Mutational analysis of a nanobody designed against a SpoIIAA-like protein

Target, a bacterial SpoIIAA-like protein: MMKLMSDLPDDVLGIVAEGKITPADYETVLIPAVDKLLEQNEKIKIIYQLAENFENFDVSAMIDDSKIGMKHLAQWDKVALVSNHRTINTFVKFFSYLMPCEVRVFANDSLLAAKQWIVL

Starting nanobody, numbered sequentially along the chain: QVQLQESGGGLVQAGGSLRLSCAVSGSISSLNAMDWYRQAPGKQRELVASLISGRITDYADSVKGRFTITRDNAKNTVYLQMNSLKPEDTAVYYCHALIFYLPAGLFQSSYWGQGTQVTVSS

Backbone model:
């Protein structure tokens, strides 16, 4: 399940991933929210929180390179990963240099710090 | 699809050693992590060791210096060498794989083995 955070600036998207993330979550929540922000902004900032019960994205068909697409990657300004998942956090810390945007990792209890950082 | 099968569990005396194996079927991208988790009865599943993209290792403090995670690419197999075993290491051990997708690994698939029992007697 994917939920949107409230009370964020107009160029910031906040999402919370819980349990398994389905193709429907991606198609009905994430993509429409990104498209809406890009209607009014050249670049957007993303707070991406993984809840403690987060498991994975459901099925490889949703994550196919052609479907996930890098179509908006150049329009990402900053990404805050908010997560207590040790392996995921370590991967992101070491491989974020592959991104054209700034990426930072925060613990779940540091969501406020992530919100402060994302607007700088 | 990725399938994982653990083997090498069993009963061992305290101070002894075991090597767990995780056979990986299917092909996985170089953007992966192979983990070992363990779960003792009545406890939460905990991360024991990670091998991230075949290069970066991470260990739980309780096993650091005693356990070693390795991979044999030719056999498509991940190992957990467990030395100086203690009764507290008694658990079901699970092999786990994460396949990371761009951008920056923010999306991933997760695959679990069925587990292998390790019992360390005092």
């Amino acid at each position: 399940m994917m939920k949107l955070m409230s009370d964020l600036p107009d160029d910031v998207l906040g999402i919370v991933a819980e349990g398994k993330i389905t193709p429907a979550d991606y198609e009905t929540v994430l993509i429409p929210a990104v498209d809406k922000l890009l209607e009014q902004n050249e670049k957007i900032k993303i707070i991406y929180q993984l809840a403690e019960n987060f498991e994975n994205f459901d099925v490889s068909a949703m994550i196919d390179d052609s479907k996930i697409g890098m179509k908006h990657l150049a329009q990402w300004d900053k990404v805050a990963l908010v997560s207590n998942h040790r392996t995921i956090n370590t991967f992101v810390k070491f491989f974020s240099y592959l991104m054209p945007c700034e990426v930072r990792v925060f613990a779940n209890d540091s969501l406020l710090a992530a919100k402060q950082w994302i607007v700088l | 699809q990725v399938q994982l099968q653990e083997s090498g569990g069993g009963l061992v005396q305290a101070g002894g050693s075991l090597r767990l194996s995780c056979a990986v079927s299917g092909s996985i991208s170089s953007l992966n992590a192979m983990d070992w988790y363990r779960q003792a009865p009545g406890k939460q599943r905990e991360l024991v060791a990670s091998l991230i993209s075949g290069r970066i290792t991470d260990y739980a403090d309780s096993v650091k210096g005693r356990f070693t995670i390795t991979r044999d690419n030719a056999k498509n197999t991940v190992y957990l060498q467990m030395n100086s075993l203690k009764p507290e290491d008694t658990a079901v051990y699970y092999c786990h794989a994460l396949i990371f997708y761009l951008p920056a690994g923010l999306f991933q698939s997760s695959y679990w083995g069925q587990g292998t029992q390790v019992t360390v007697s005092s």

All structures and binding effects described here are computed predictions that have yet to be tested by experiment.

Trial 1. L31Y, in CDR1, is predicted to diminish binding greatly relative to the starting design, which serves as the first reference. The binder's L31 rests against F91 on a target helix, whereas the tyrosine variant cannot be placed reliably on the target. A larger, more rigid side chain with a polar tip may fit poorly beside that ring.

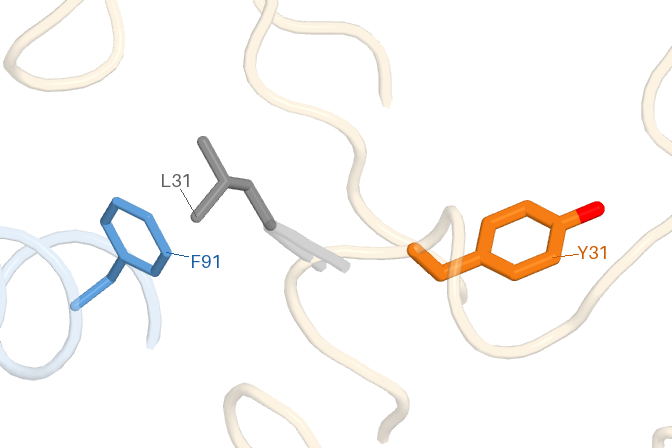
L31Y beside target F91, with the old side chain in gray, the new one in orange and target residues in blue. Throughout, dashed lines are the polar contacts of just the one model drawn; the text goes by what most predictions agree on, which may be fewer bonds.

Trial 2. For F100S, in CDR3, the predicted effect is strongly negative. The binder's phenylalanine covers target I88 and F91, and with serine the model finds no dependable binding mode. A small polar side chain probably leaves this hydrophobic patch uncovered.

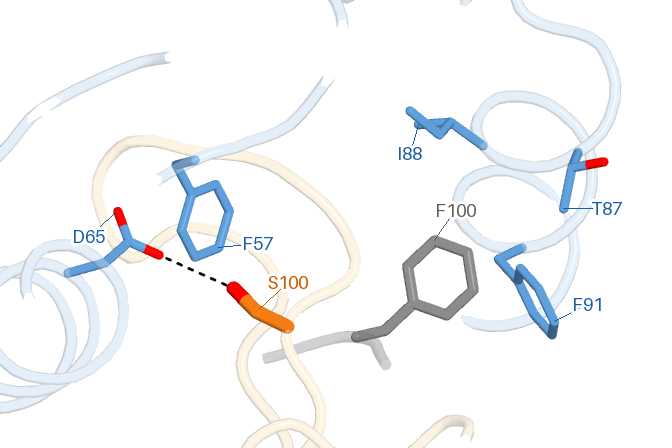
F100S with target F57, D65, T87, I88 and F91.

Trial 3. S53R in CDR2 and Q108L in CDR3 are together predicted to be highly deleterious. In the reference, S53 lies against target F95, while Q108 contacts target F54 and I88 and forms a backbone-to-backbone hydrogen bond with target F57. The variant's placement is uncertain. A long, charged arginine could be awkward beside F95, but the two mutations cannot be judged separately.

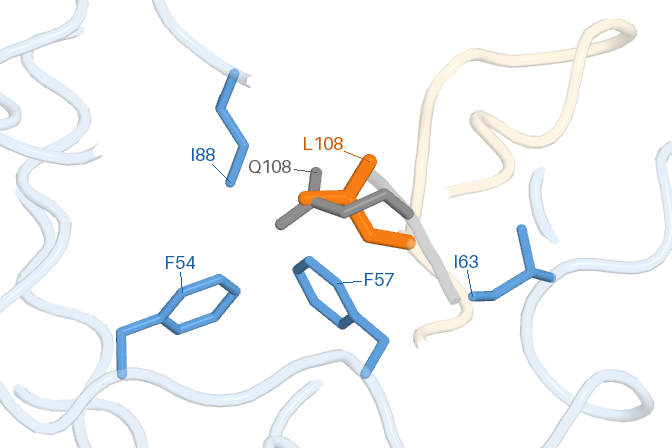
Q108L with target F54, F57, I63 and I88.

Trial 4. S110N, in CDR3, is predicted to diminish binding sharply. The binder's S110 sits against N56 in a target loop and shares a backbone hydrogen bond with it. No reliable complex emerges with asparagine. Both side chains are polar, so the added bulk may be what disturbs this close approach.

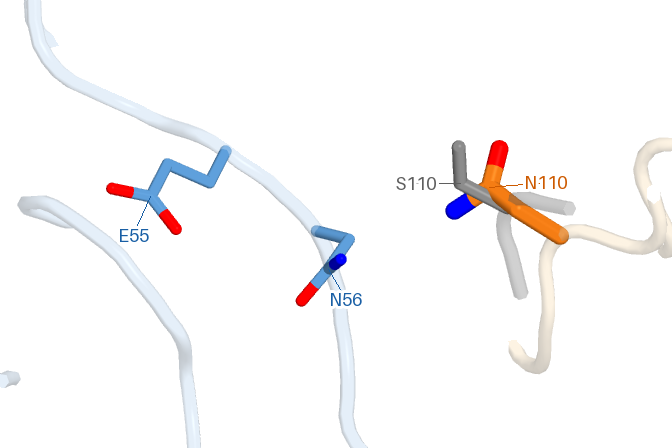
S110N beside target E55 and N56.

Trial 5. The CDR2 mutation I52S has a large negative predicted effect. The binder's isoleucine spans T87, T90 and F91 on one face of a target helix, and the serine variant has no well-defined position on the target. Serine likely offers too little nonpolar surface to fill this space.

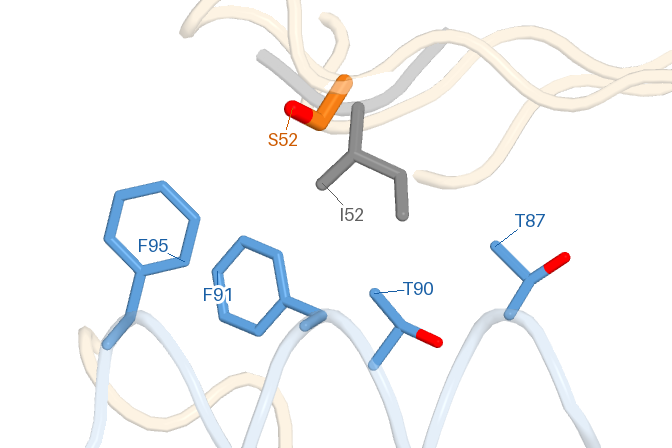
I52S with target T87, T90, F91 and F95.

Trial 6. Q108F is predicted to boost binding, and the variant becomes the reference. Phenylalanine retains the contacts with target F54 and I88, although the backbone hydrogen bond to target F57 disappears. An aromatic ring plausibly suits these hydrophobic neighbors better than an amide does. The interface also shifts: binder I52 and P103 gain target F95 and binder L102 gains target W76, while binder P103, L106 and F107 lose target L73, V79 and F57, respectively. The result suggests that hydrophobicity at position 108 was not in itself the problem in trial 3.

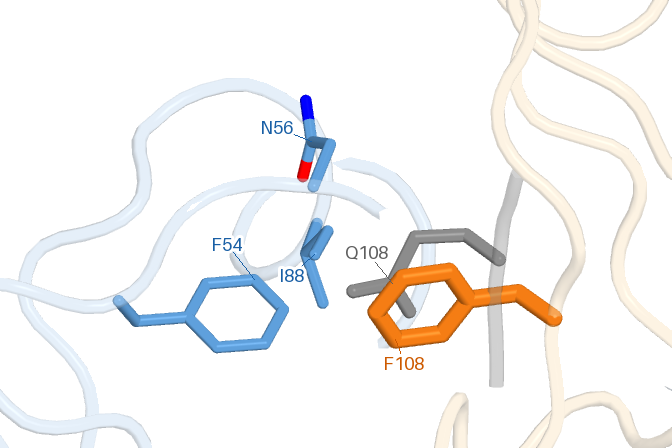
Q108F with target F54, N56 and I88.

Trial 7. Combining A33V in CDR1 with S109A in CDR3 is predicted to be strongly deleterious. The binder's A33 only grazes target T87, and its S109 makes only slight contact with target F57 and I63, yet the variant cannot be positioned with confidence. These faint contacts do not explain so large an effect.

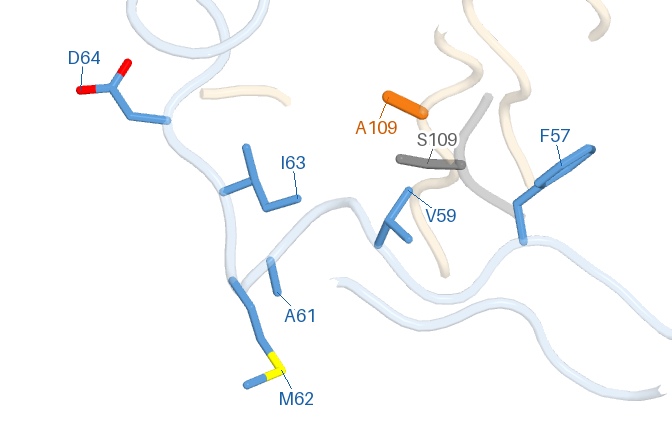
S109A with target F57, V59, A61, M62, I63 and D64.

Trial 8. When A33V is paired with F100M, the predicted effect is again strongly negative. The binder's A33 is at the margin of target T87 and its F100 lies over target I88 and F91; the variant yields no trustworthy arrangement. Flexible methionine may be a poor substitute for the flat ring. However, A33V is shared with trial 7 and could account for both outcomes.

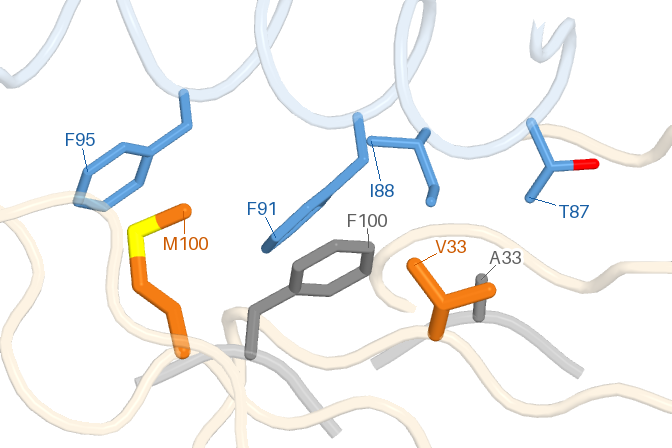
F100M and A33V with target T87, I88, F91 and F95.

Trial 9. D35R in CDR1 with S110I in CDR3 is predicted to diminish binding severely. In the reference, D35 touches and hydrogen-bonds to target T87, and S110 contacts target N56. How the variant would bind is unresolved. Arginine replaces a short hydrogen-bond acceptor with a long cation, and isoleucine adds branched bulk beside the target loop, so either could be responsible.

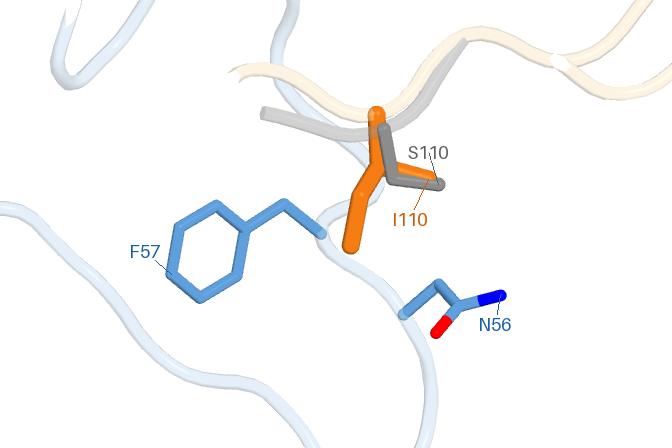
S110I beside target N56 and F57.

Trial 10. A104G, in CDR3, is predicted to be neutral and is not carried forward. The binder's alanine contacts target M99 and V103, whereas glycine only brushes these residues and target V92 and S96. The methyl group appears to contribute little in this arrangement.

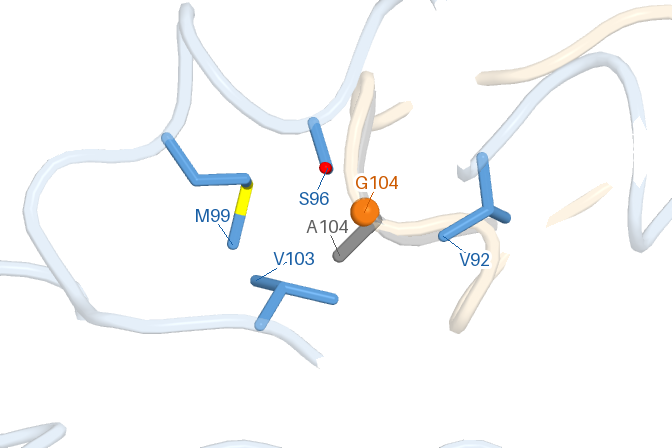
A104G with target V92, S96, M99 and V103.

Trial 11. Y59F, in CDR2, is predicted to be deleterious. Tyrosine and phenylalanine both hydrogen-bond to target R86 through the binder's backbone, so the direct contact is unchanged. Elsewhere, binder I52 loses target F95, binder L102 loses target M70 and binder A104 loses target V103. The hydroxyl may help support the nanobody's own structure, but the local contacts offer no explanation.

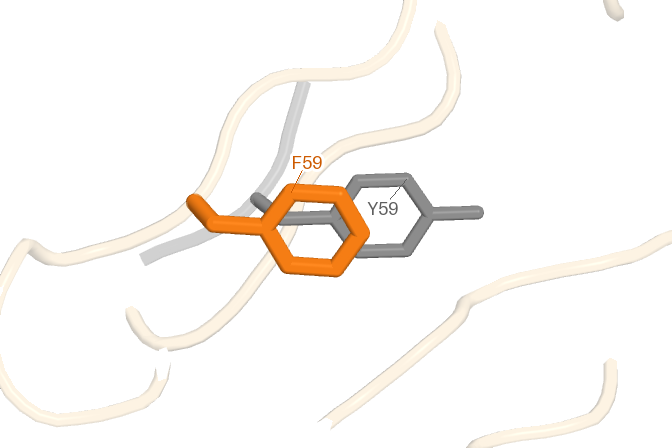
Y59F, with no target residue close enough to be drawn.

Trial 12. For S110F, the predicted effect is large and negative. The binder's serine adjoins target N56, and the phenylalanine variant does not settle into a credible complex. Together with trial 4, this suggests that the site has little room for a larger side chain, whether polar or hydrophobic.

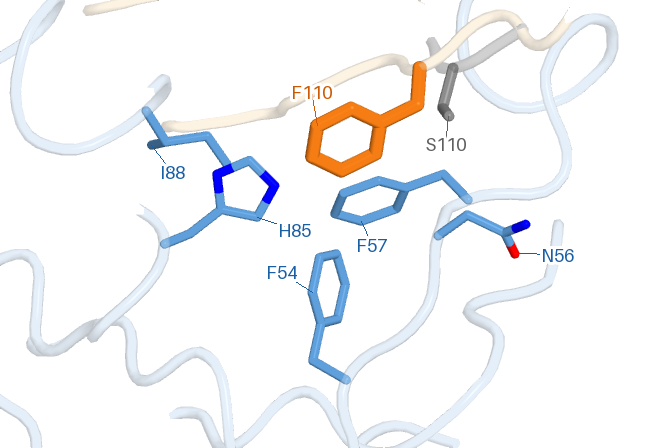
S110F with target F54, N56, F57, H85 and I88.

Trial 13. I56K, in CDR2, is predicted to diminish binding greatly. The binder's isoleucine lies against target F94 and F95, while the lysine variant's location on the target is in doubt. Exchanging a compact hydrophobic group for a charged one is probably costly next to these aromatic rings.

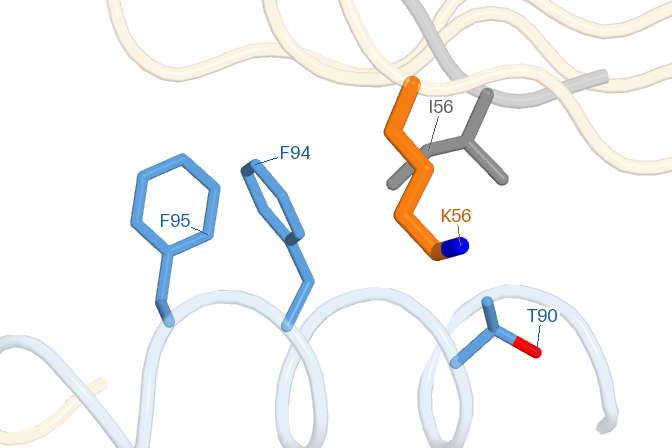
I56K with target T90, F94 and F95.

Trial 14. L31Q and the CDR3 mutation F107W are jointly predicted to be highly deleterious. Glutamine keeps the contact that binder L31 makes with target F91. The binder's F107 sits among target Y26, L30, G69 and W76; tryptophan retains only Y26 and picks up target F57. Binder L98 gains target I88, but binder I52 and P103 lose target F95 and binder L102 loses target W76. The larger ring may seat poorly and displace CDR3, although a cost from the polar glutamine cannot be excluded.

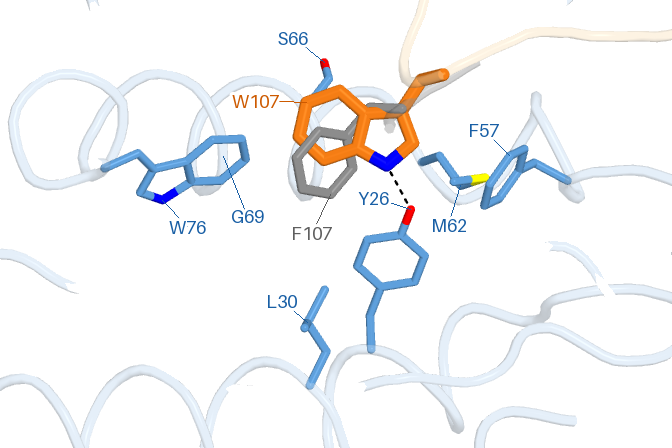
F107W with target Y26, L30, F57, M62, S66, G69 and W76.

Trial 15. The adjacent CDR3 mutations G105P and L106V are predicted to be beneficial, and both enter the reference. Glycine barely reaches target I88, F91 and V92, whereas proline nestles against target V79 and M99. Valine preserves the leucine's contacts with target Y48 and W76. Binder N32 takes over from L31 at target F91, framework R45 forms a salt bridge with target E55, and binder F107 gains target I68. Binder I52 and L102 lose target F95 and M70, respectively. Proline may stiffen the loop while adding nonpolar surface, but neither mutation is tested alone.

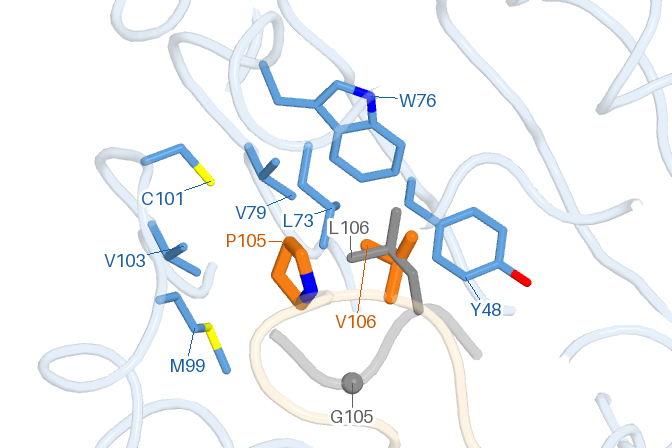
G105P and L106V with target Y48, L73, W76, V79, M99, C101 and V103.

Trial 16. L98M with A104S, both in CDR3, is predicted to boost binding, and this variant becomes the reference. The contact made by binder position 98 moves from target T87 to the more hydrophobic I88. The binder's A104 has no consistent partner in the preceding reference, but serine rests against target L73 and forms a backbone-to-backbone hydrogen bond with it. Binder L102, P103 and V106 gain target L98, A74 and I46, respectively, while binder F107 loses target W76. The new bond does not use the serine hydroxyl, so the gain may reflect a reseated loop, with either mutation contributing.

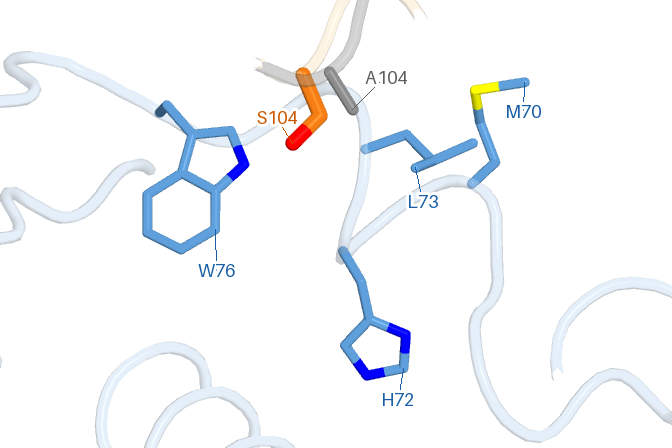
A104S with target M70, H72, L73 and W76.

Trial 17. I52L together with S110Y has a strongly negative predicted effect. In the reference, I52 contacts target T87, T90 and F91, while S110 touches target N56 and makes backbone-to-backbone hydrogen bonds with target F57 and D58. The variant gives no convincing bound structure. Tyrosine plausibly disrupts this backbone pairing, in line with the other enlargements at position 110, and the effect of leucine's different branching remains unknown.

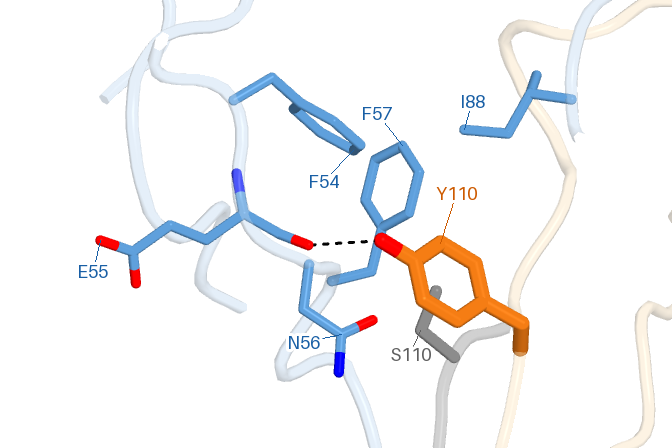
S110Y with target F54, E55, N56, F57 and I88.

The best design overall is that of trial 16, which carries L98M, A104S, G105P, L106V and Q108F. It is predicted to bind far better than the starting nanobody, and its interface is modelled with confidence.

Final sequence: QVQLQESGGGLVQAGGSLRLSCAVSGSISSLNAMDWYRQAPGKQRELVASLISGRITDYADSVKGRFTITRDNAKNTVYLQMNSLKPEDTAVYYCHAMIFYLPSPVFFSSYWGQGTQVTVSS

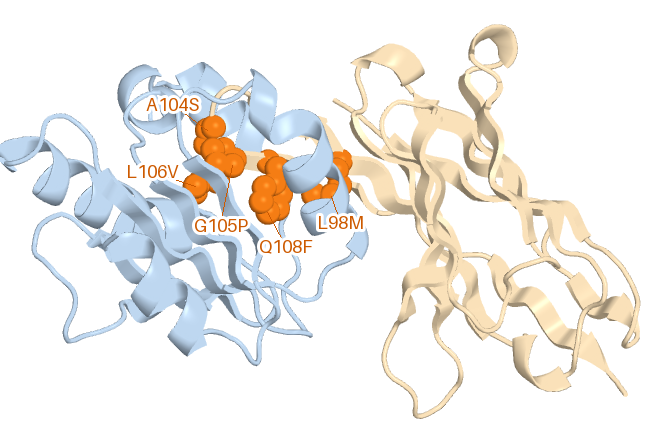
The final complex, with the target in pale blue, the binder in pale orange and side chains that differ from the start as orange spheres.

For this target, the predictions favor hydrophobic coverage of the helix bearing I88, F91, F94 and F95. The binder supplies an aromatic ring at F100 and branched aliphatic side chains at I52 and I56, with M98 also meeting target I88. Serine at 52 or 100 and lysine at 56 are disfavored. Near the start of that helix, polar partners are present throughout: binder D35 and S50 hydrogen-bond to target T87, and binder D58 forms a salt bridge with target R86. Tyrosine is preferred to phenylalanine at binder position 59, and leucine to tyrosine at 31.

All the predicted gains arise in CDR3. They favor phenylalanine at 108, against target F54 and I88, and a compact P105–V106 pair against target strand residues I46, Y48 and V79. S104, introduced with M98, links the loop to the backbone of target L73. F107 lies among target Y26, L30, I68, H72 and L73; tryptophan there and valine at binder position 33 warrant caution, although each appears only in double mutants. Finally, the target loop from N56 to D58 appears to need a close backbone approach, so the predictions favor a small serine at binder position 110 over every larger residue tried.